A protein surface that mixes charged and nonpolar side chains poses a double problem. A binder must cover the nonpolar groups while leaving each charge either a partner or access to water. Here the surface belongs to methylmalonyl-CoA epimerase, and the binder is a nanobody, a single antibody domain with three binding loops, CDR1 to CDR3.

Target sequence: MKLEHIGIAVKDLAASNELFASLLGRAHYKIEAVESEGVSTSFFMAGESKIELLEASRADSPIAKFIEKRGEGIHHLAFEVEDIEAEMKRLQAEGYRLLNETPKRGADNKLICFLHPKSSNGVLVELCQSIKD

Starting nanobody: QVQLVESGGGLVQAGGSLRLSCAASGFDDDDYGIRWYRQAPGKEREWVAAIWVFDGSTYYADSVKGRFTISRDNAKNTVYLQMNSLKPEDTAVYYCNVRDIWAVNSEYDYWGQGTQVTVSA

Modelled complex:
Amino acid sequence: MKLEHIGIAVKDLAASNELFASLLGRAHYKIEAVESEGVSTSFFMAGESKIELLEASRADSPIAKFIEKRGEGIHHLAFEVEDIEAEMKRLQAEGYRLLNETPKRGADNKLICFLHPKSSNGVLVELCQSIKD
Amino acid sequence: QVQLVESGGGLVQAGGSLRLSCAASGFDDDDYGIRWYRQAPGKEREWVAAIWVFDGSTYYADSVKGRFTISRDNAKNTVYLQMNSLKPEDTAVYYCNVRDIWAVNSEYDYWGQGTQVTVSA
């Protein structure tokens, strides 16, 4: 299991793309929308890991509600795994509360699952697995 | 564990009304919302309405604005979808689904079994 990305909720993706491009010394390499969730995501490389900036594209988006309740900032940590179904079973047996019962398709061609923040000191944890053909 | 149970579906003539219920349990906080979706035979599932628990805000698809009202009974942890001025094109299986402020880029697995709504001409 390795840190794959950090997701950061932002109010203005264009402004934050400029901010993080200056901070990291390189521009985002991709923007991807998940229209069903009303979210647009910018992707930056930071060494072996990524920074994902998350903007709400609709007022009903989870990201809009996160920002309303908690402000801009770190939304989640994501860890890459080789077998997401096996990891989900192990973590559930160890008493972690999964937000997903089965892996779901997420951004960046990943299968994903979330652990409830109460299982991890108030930090939202994502498990992700690259989708292989 | 989160559980969602829909009820209140049935057969109704065009112009009539129905109220759907989504009984929701297993939540530790108010960081979630309940969404209604519907799926007609041979079509993709479409979002209908949403309510967020922590602020009570409500949202509607354009196709149902002014006809449908989503609400929540805090004492019973039950979300309602009041459907007025029903049209034959509202015929579908209606599902409730939970969404959390944390669950971006995916949907929760927690879906109810659905309740059938049939609107006859």
């Amino acid at each position: 299991m390795k840190l794959e990305h950090i997701g950061i909720a932002v109010k203005d993706l264009a402004a934050s793309n400029e901010l993080f491009a200056s901070l990291l010394g390189r521009a985002h390499y991709k923007i991807e929308a998940v229209e069903s969730e009303g979210v647009s995501t910018s992707f930056f490389m930071a060494g072996e890991s990524k920074i994902e900036l998350l903007e709400a594209s609709r007022a009903d988006s989870p990201i809009a509600k996160f920002i309303e309740k908690r402000g801009e900032g770190i939304h989640h940590l994501a860890f890459e795994v080789e077998d997401i179904e096996a990891e989900m079973k192990r973590l559930q047996a160890e008493g972690y509360r999964l937000l997903n019962e089965t892996p779901k398709r997420g951004a960046d061609n990943k299968l994903i699952c979330f652990l409830h923040p109460k299982s991890s000191n108030g930090v939202l944890v994502e498990l992700c697995q690259s989708i292989k053909d | 564990q989160v559980q969602l149970v829909e009820s209140g579906g049935g057969l109704v003539q065009a112009g009539g009304s129905l109220r759907l219920s989504c009984a929701a349990s297993g939540f530790d906080d108010d960081d979630y919302g309940i969404r209604w979706y519907r799926q007609a035979p041979g079509k993709e599932r479409e979002w209908v309405a949403a309510i967020w628990v922590f602020d009570g805000s409500t949202y509607y698809a354009d196709s149902v604005k002014g006809r449908f009202t989503i609400s929540r009974d805090n004492a019973k942890n039950t979300v309602y979808l009041q459907m007025n001025s029903l049209k034959p094109e509202d015929t579908a299986v209606y599902y409730c689904n939970v969404r959390d402020i944390w669950a971006v880029n995916s949907e929760y697995d927690y879906w109810g079994q659905g309740t059938q709504v049939t609107v006859s001409a």

All structures and binding outcomes here are computed predictions, not measurements. Residues are numbered sequentially along each chain, without an antibody numbering scheme. Each mutant is made from and compared with the parent, the best design so far. The first parent has no reliably modelled position on the target.

## Mutant 1: position 105

With p.Asn105Thr in CDR3, predicted affinity is essentially unchanged. One small polar side chain replaces another, and neither version docks convincingly, so there are no contacts to compare. The parent stays.

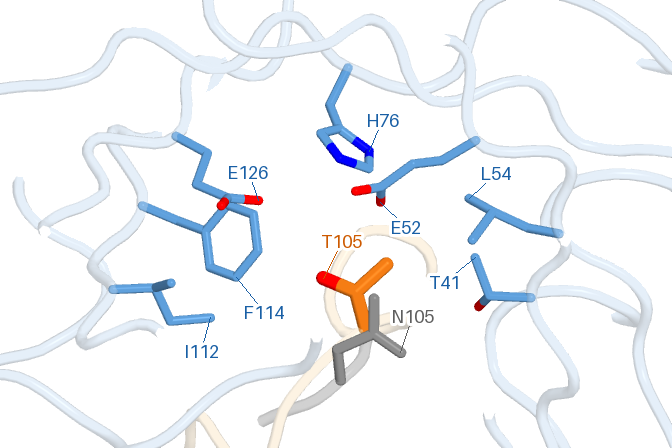
The p.Asn105Thr site near target Leu54, His76 and Phe114, with the old side chain gray, the new one orange and target residues blue. These views use one predicted model apiece and draw its polar contacts as dashes; the discussion ignores those that don't recur across predictions.

## Mutant 2: position 101

The CDR3 mutation p.Ile101Glu lowers predicted affinity and is discarded. It trades a hydrocarbon side chain for a charged one, but without a dependable pose for either design, the loss cannot be traced to a contact.

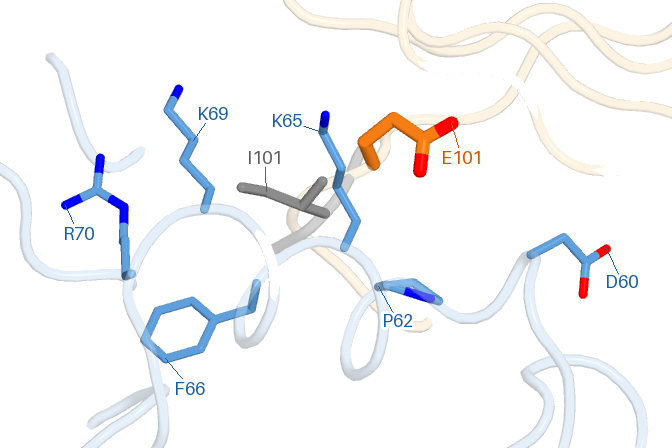
The p.Ile101Glu site with target Lys65, Phe66, Lys69 and Arg70.

## Mutant 3: position 104

Predicted affinity is much higher with p.Val104Leu in CDR3. A well-defined complex now emerges, in which Leu104 rests against target Ile63, His75 and Phe114. Leucine is one carbon longer than valine and branches farther from the backbone, which probably lets it reach this largely nonpolar patch. This mutant becomes the parent.

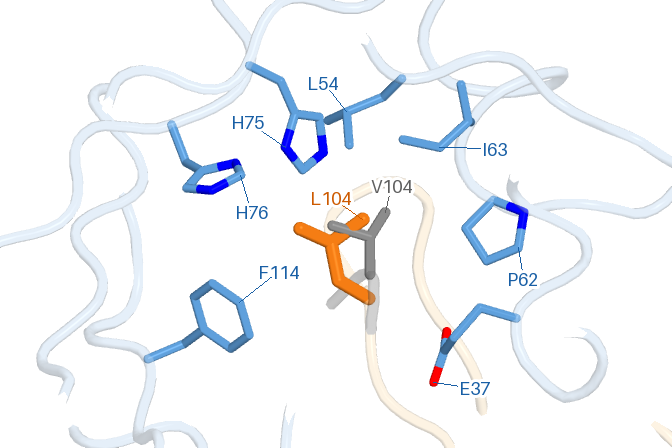
The p.Val104Leu site with target Ile63, His75 and Phe114.

## Mutant 4: position 105

Introducing p.Asn105Gly gives a far lower predicted affinity. The parent's Asn105 hydrogen-bonds to the backbone of target Arg105 and, through its own backbone, to target Glu37. Glycine removes the side chain and adds flexibility, which this version of the loop apparently cannot afford. The pose becomes uncertain, and the mutant is dropped.

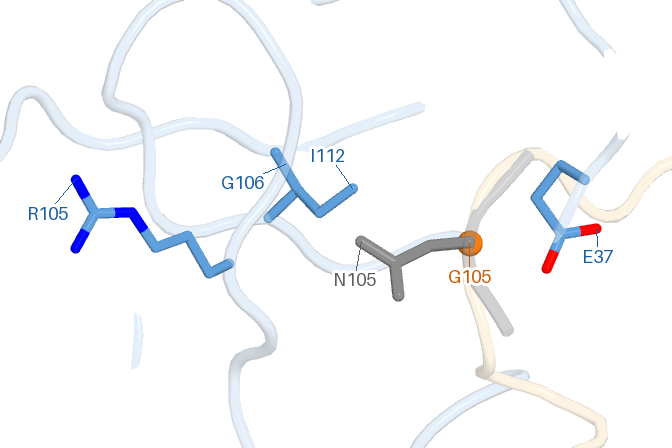
The p.Asn105Gly site with target Glu37 and Arg105.

## Mutant 5: positions 55, 107 and 108

Together, p.Asp55Asn in CDR2 and p.Glu107Ala and p.Tyr108Phe in CDR3 lower predicted affinity sharply. The parent's Asp55 forms a salt bridge with target Lys65, which neutral asparagine cannot do. Glu107 and Tyr108 only graze target Lys104, with Tyr108 also brushing Leu99. The mutant has no reliable pose, and this comparison cannot apportion the blame. The parent stands.

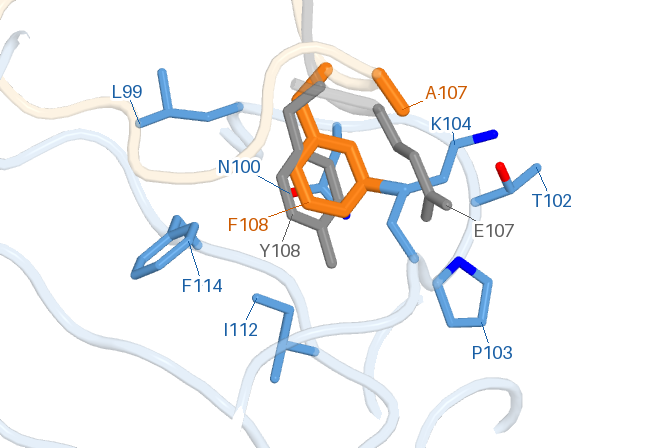
The p.Glu107Ala and p.Tyr108Phe sites with target Leu99, Lys104 and Phe114.

## Mutant 6: position 107

For p.Glu107Asp, predicted affinity is far lower. The charge is conserved and the side chain is just one carbon shorter, yet the complex is no longer well defined. The faint contact of Glu107 with target Lys104 does not explain so large an effect. Glutamate stays.

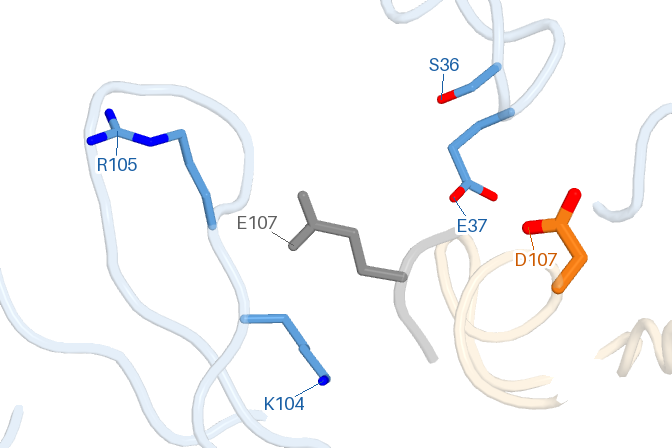
The p.Glu107Asp variant laid onto the parent's pose, near target Glu37, Lys104 and Arg105.

## Mutant 7: position 107

On its own, p.Glu107Ala also gives a much lower predicted affinity and is rejected. Again no dependable pose remains. In this parent, Glu107 may help shape the loop in a way its slight target contact does not reveal. The losses in mutant 5 therefore need not have come from its other mutations.

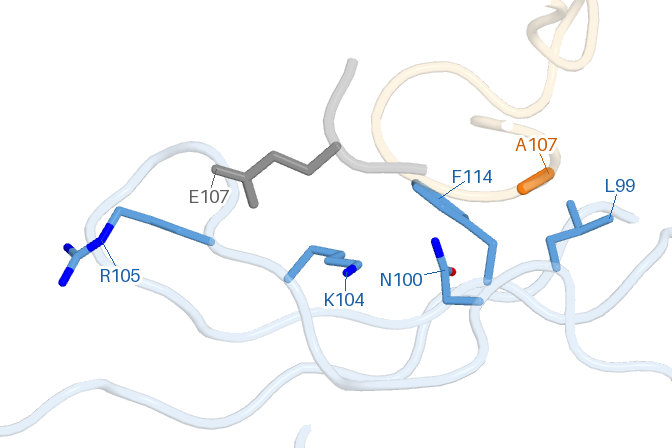
The p.Glu107Ala variant laid onto the parent's pose, near target Leu99, Lys104 and Phe114.

## Mutant 8: position 57

Predicted affinity falls steeply with p.Ser57Asp in CDR2. The parent's Ser57 hydrogen-bonds to target Lys65, so an acid might seem a natural fit. However, binder Asp55 already pairs with that lysine, and target Glu68 is close by. Another carboxylate plausibly crowds like charges together. The docking becomes unreliable, and serine is retained.

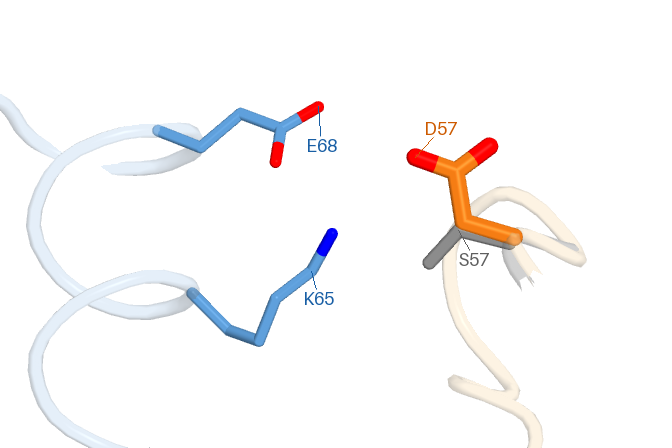
The p.Ser57Asp variant laid onto the parent's pose, beside target Lys65 and Glu68.

## Mutant 9: positions 105, 107 and 108

Combining p.Asn105Gly, p.Glu107Ala and p.Tyr108Phe raises predicted affinity, and this becomes the parent. Gly105 gives up the asparagine's hydrogen bonds and only skims target Glu37. Ala107 and Phe108 replace marginal contacts with real packing, the former on target Phe114 and the latter on Leu99, His116 and Pro117. Shedding a charge and a hydroxyl should make these positions easier to bury.

Other contacts shift too. Binder Trp52 gains a hydrogen bond to the backbone of target Asp60, while binder Phe54 and Ile101 settle against target Glu68 and Lys69, respectively. Binder Arg99 and Leu104 lose their respective packing on target Pro62 and Ile63.

Two of these mutations were very damaging alone, and the third has not been tested alone, so the gain belongs to the combination. Perhaps glycine allows a loop shape that pays off only with nonpolar residues at 107 and 108.

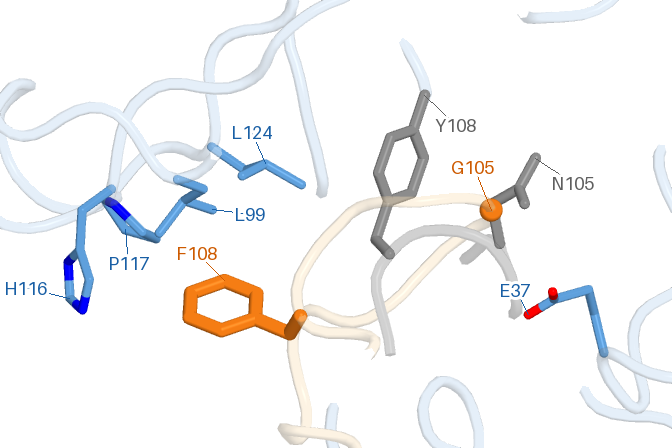
The p.Asn105Gly and p.Tyr108Phe sites, with the old binder laid onto the new pose near target Glu37, Leu99, His116 and Pro117.

## Mutant 10: position 29

The CDR1 mutation p.Asp29Ser leaves predicted affinity about level. The salt bridge from Asp29 to target Lys118 disappears, and serine finds no lasting partner. That ion pair seems to contribute little, as is common where water competes for charges. With no gain, the parent is kept.

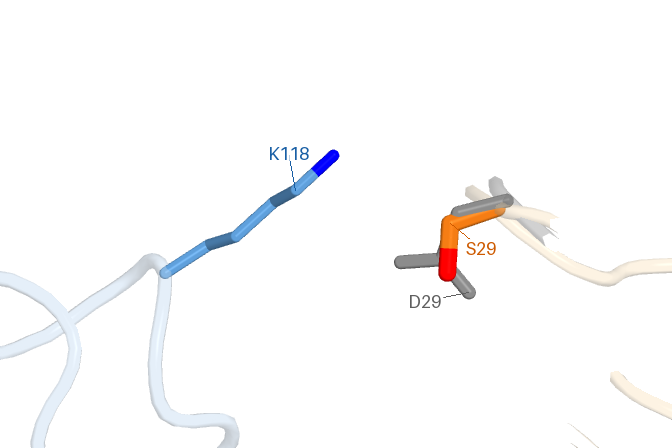
The p.Asp29Ser site with target Lys118.

## Mutant 11: positions 54, 59 and 100

A mutant carrying p.Phe54Leu and p.Tyr59Ser in CDR2 and p.Asp100Ser in CDR3 has far lower predicted affinity and is set aside. In the parent, Phe54 lies along target Lys65, Glu68 and Lys69. Tyr59 covers target Ala59, Asp60 and Lys65, also hydrogen-bonding to that lysine, whereas Asp100 hardly meets target Pro62. Aromatic rings pack well on the hydrocarbon stems of charged residues, so their removal may be why the pose dissolves, though no mutation is isolated.

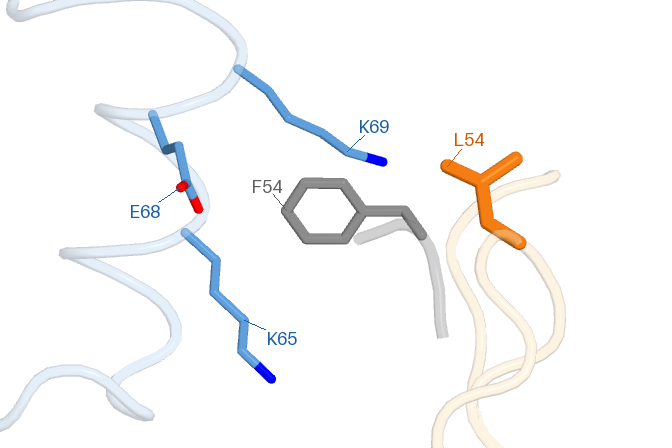
The p.Phe54Leu site with target Lys65, Glu68 and Lys69.

## Mutant 12: positions 104, 106 and 107

With p.Leu104Ile, p.Ser106Met and p.Ala107Arg, predicted affinity is again much lower. The parent's Leu104, Ser106 and Ala107 sit against target His75, Lys104 and Phe114, respectively. Isoleucine restores the branching near the backbone that valine had, while methionine and arginine add bulk where small residues fitted. Any of these could account for the lack of a credible pose, and none is kept.

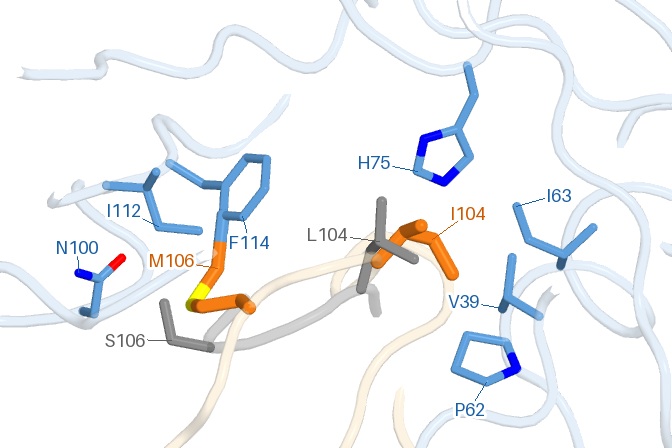
The p.Leu104Ile and p.Ser106Met sites with target His75, Asn100 and Phe114.

## Mutant 13: position 34

Predicted affinity is higher with p.Ile34Val in CDR1, which is carried forward. Neither side chain makes steady contact with the target, so contacts do not explain the gain. The smaller residue may alter the nanobody's internal packing and thus the placement of its loops.

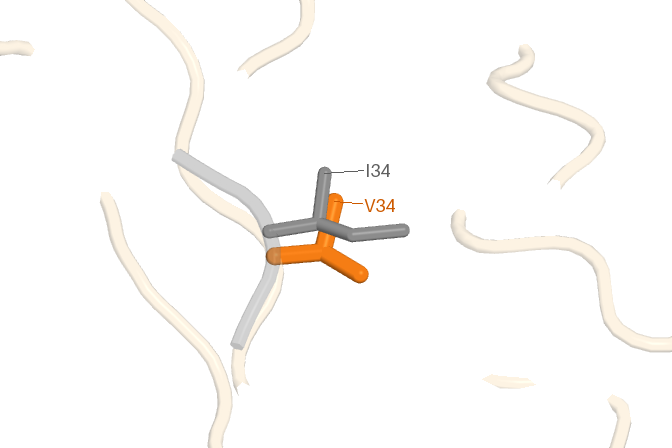
The p.Ile34Val site, with no target residue close enough to be drawn.

## Mutant 14: positions 29, 102 and 105

The set p.Asp29Tyr, p.Trp102Tyr and p.Gly105Asn lowers predicted affinity greatly. In the current parent, Asp29 has no steady partner, and the Gly105 backbone hydrogen-bonds to target Glu37. Trp102 nestles among target Phe66, Arg70, His75, Pro117 and Leu124, with a backbone hydrogen bond to His75. Tyrosine may underfill that space, or asparagine may restrict the loop, but the effects cannot be separated. No trustworthy pose survives, and the parent remains.

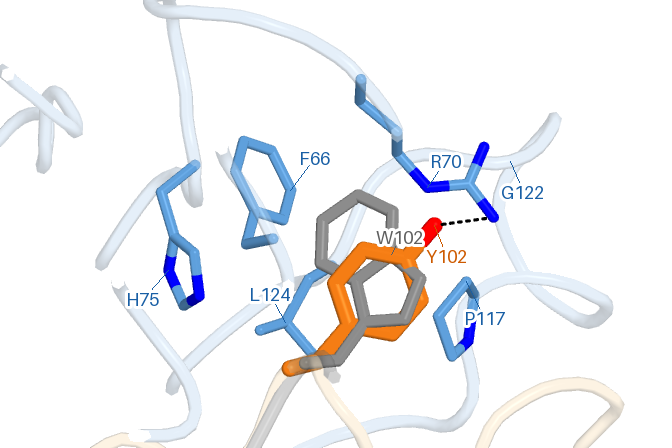
The p.Trp102Tyr site with target Phe66, Arg70, His75, Pro117 and Leu124.

## Mutant 15: position 55

Reversing a charge with p.Asp55Arg makes predicted affinity far lower. Asp55 pairs with target Lys65 but lies near the like-charged Glu68. Arginine could relieve that repulsion, yet it gives up the salt bridge and brings a bulky cation toward the lysine. The pose is lost, suggesting that Lys65 is the more important neighbour. Aspartate stays.

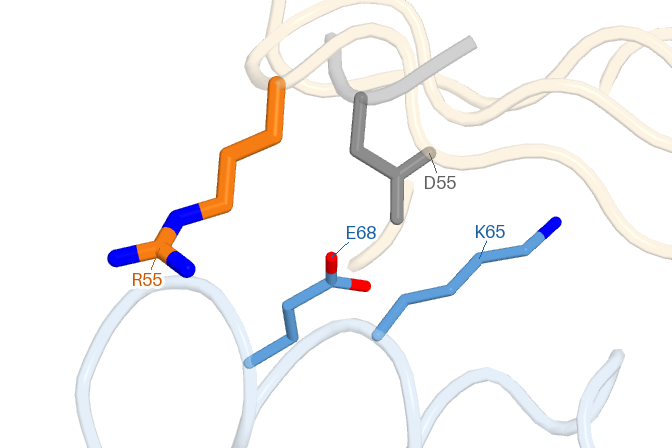
The p.Asp55Arg site with target Lys65 and Glu68.

## Mutant 16: position 101

Tried in the current parent, p.Ile101Glu gives much lower predicted affinity and is not adopted. Ile101 packs against target Lys65, Phe66, Lys69 and Arg70, whereas the mutant cannot be placed with confidence. Despite the positive charges, the surface it meets is probably the phenyl ring and hydrocarbon stems, a costly place to bury a carboxylate.

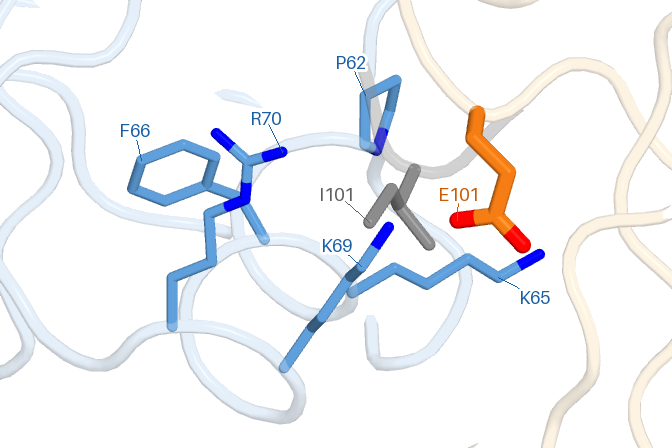
The p.Ile101Glu site with target Pro62, Lys65, Phe66, Lys69 and Arg70.

## What the target asks of a binder

The best design is mutant 13, carrying p.Ile34Val, p.Val104Leu, p.Asn105Gly, p.Glu107Ala and p.Tyr108Phe. Its interface is confidently modelled, and its predicted affinity is far higher than at the start.

Final nanobody: QVQLVESGGGLVQAGGSLRLSCAASGFDDDDYGVRWYRQAPGKEREWVAAIWVFDGSTYYADSVKGRFTISRDNAKNTVYLQMNSLKPEDTAVYYCNVRDIWALGSAFDYWGQGTQVTVSA

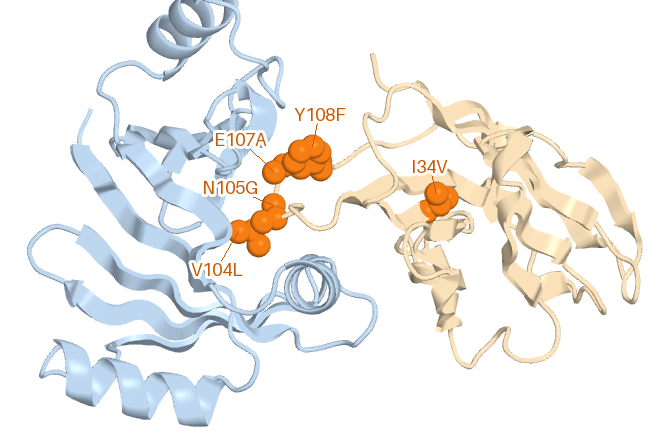
The final complex, with the target pale blue, the binder pale orange and side chains that differ from the start as orange spheres.

The predictions favor a largely nonpolar CDR3, with Ile101 and Trp102 around target Phe66 and Arg70, and Leu104 against target His75. Gly105, Ala107 and Phe108 are favored as a set, with the last two covering target Phe114, Leu99, His116 and Pro117. Between them, small polar Ser106 hydrogen-bonds to target Asn100. Away from the interface, valine is preferred to isoleucine at binder position 34.

In CDR2, the modelled interface centres on target Lys65, with binder Trp52, Phe54 and Tyr59 supplying aromatic packing, Asp55 a counter-charge and Ser57 a neutral hydrogen bond. Further salt bridges, untested by mutation, join binder Asp28 to target Arg97 and Lys118, binder Asp30 and Asp31 to target Lys69, and binder Arg99 to target Glu37.

The predictions argue against an acid at binder position 57 or 101 and against arginine at 55. Less directly, they discourage shrinking the aromatic residues or enlarging 106 and 107. A nearby opposite charge is not reason enough to add a charged residue, and a mutation judged alone may behave differently when its neighbours change with it.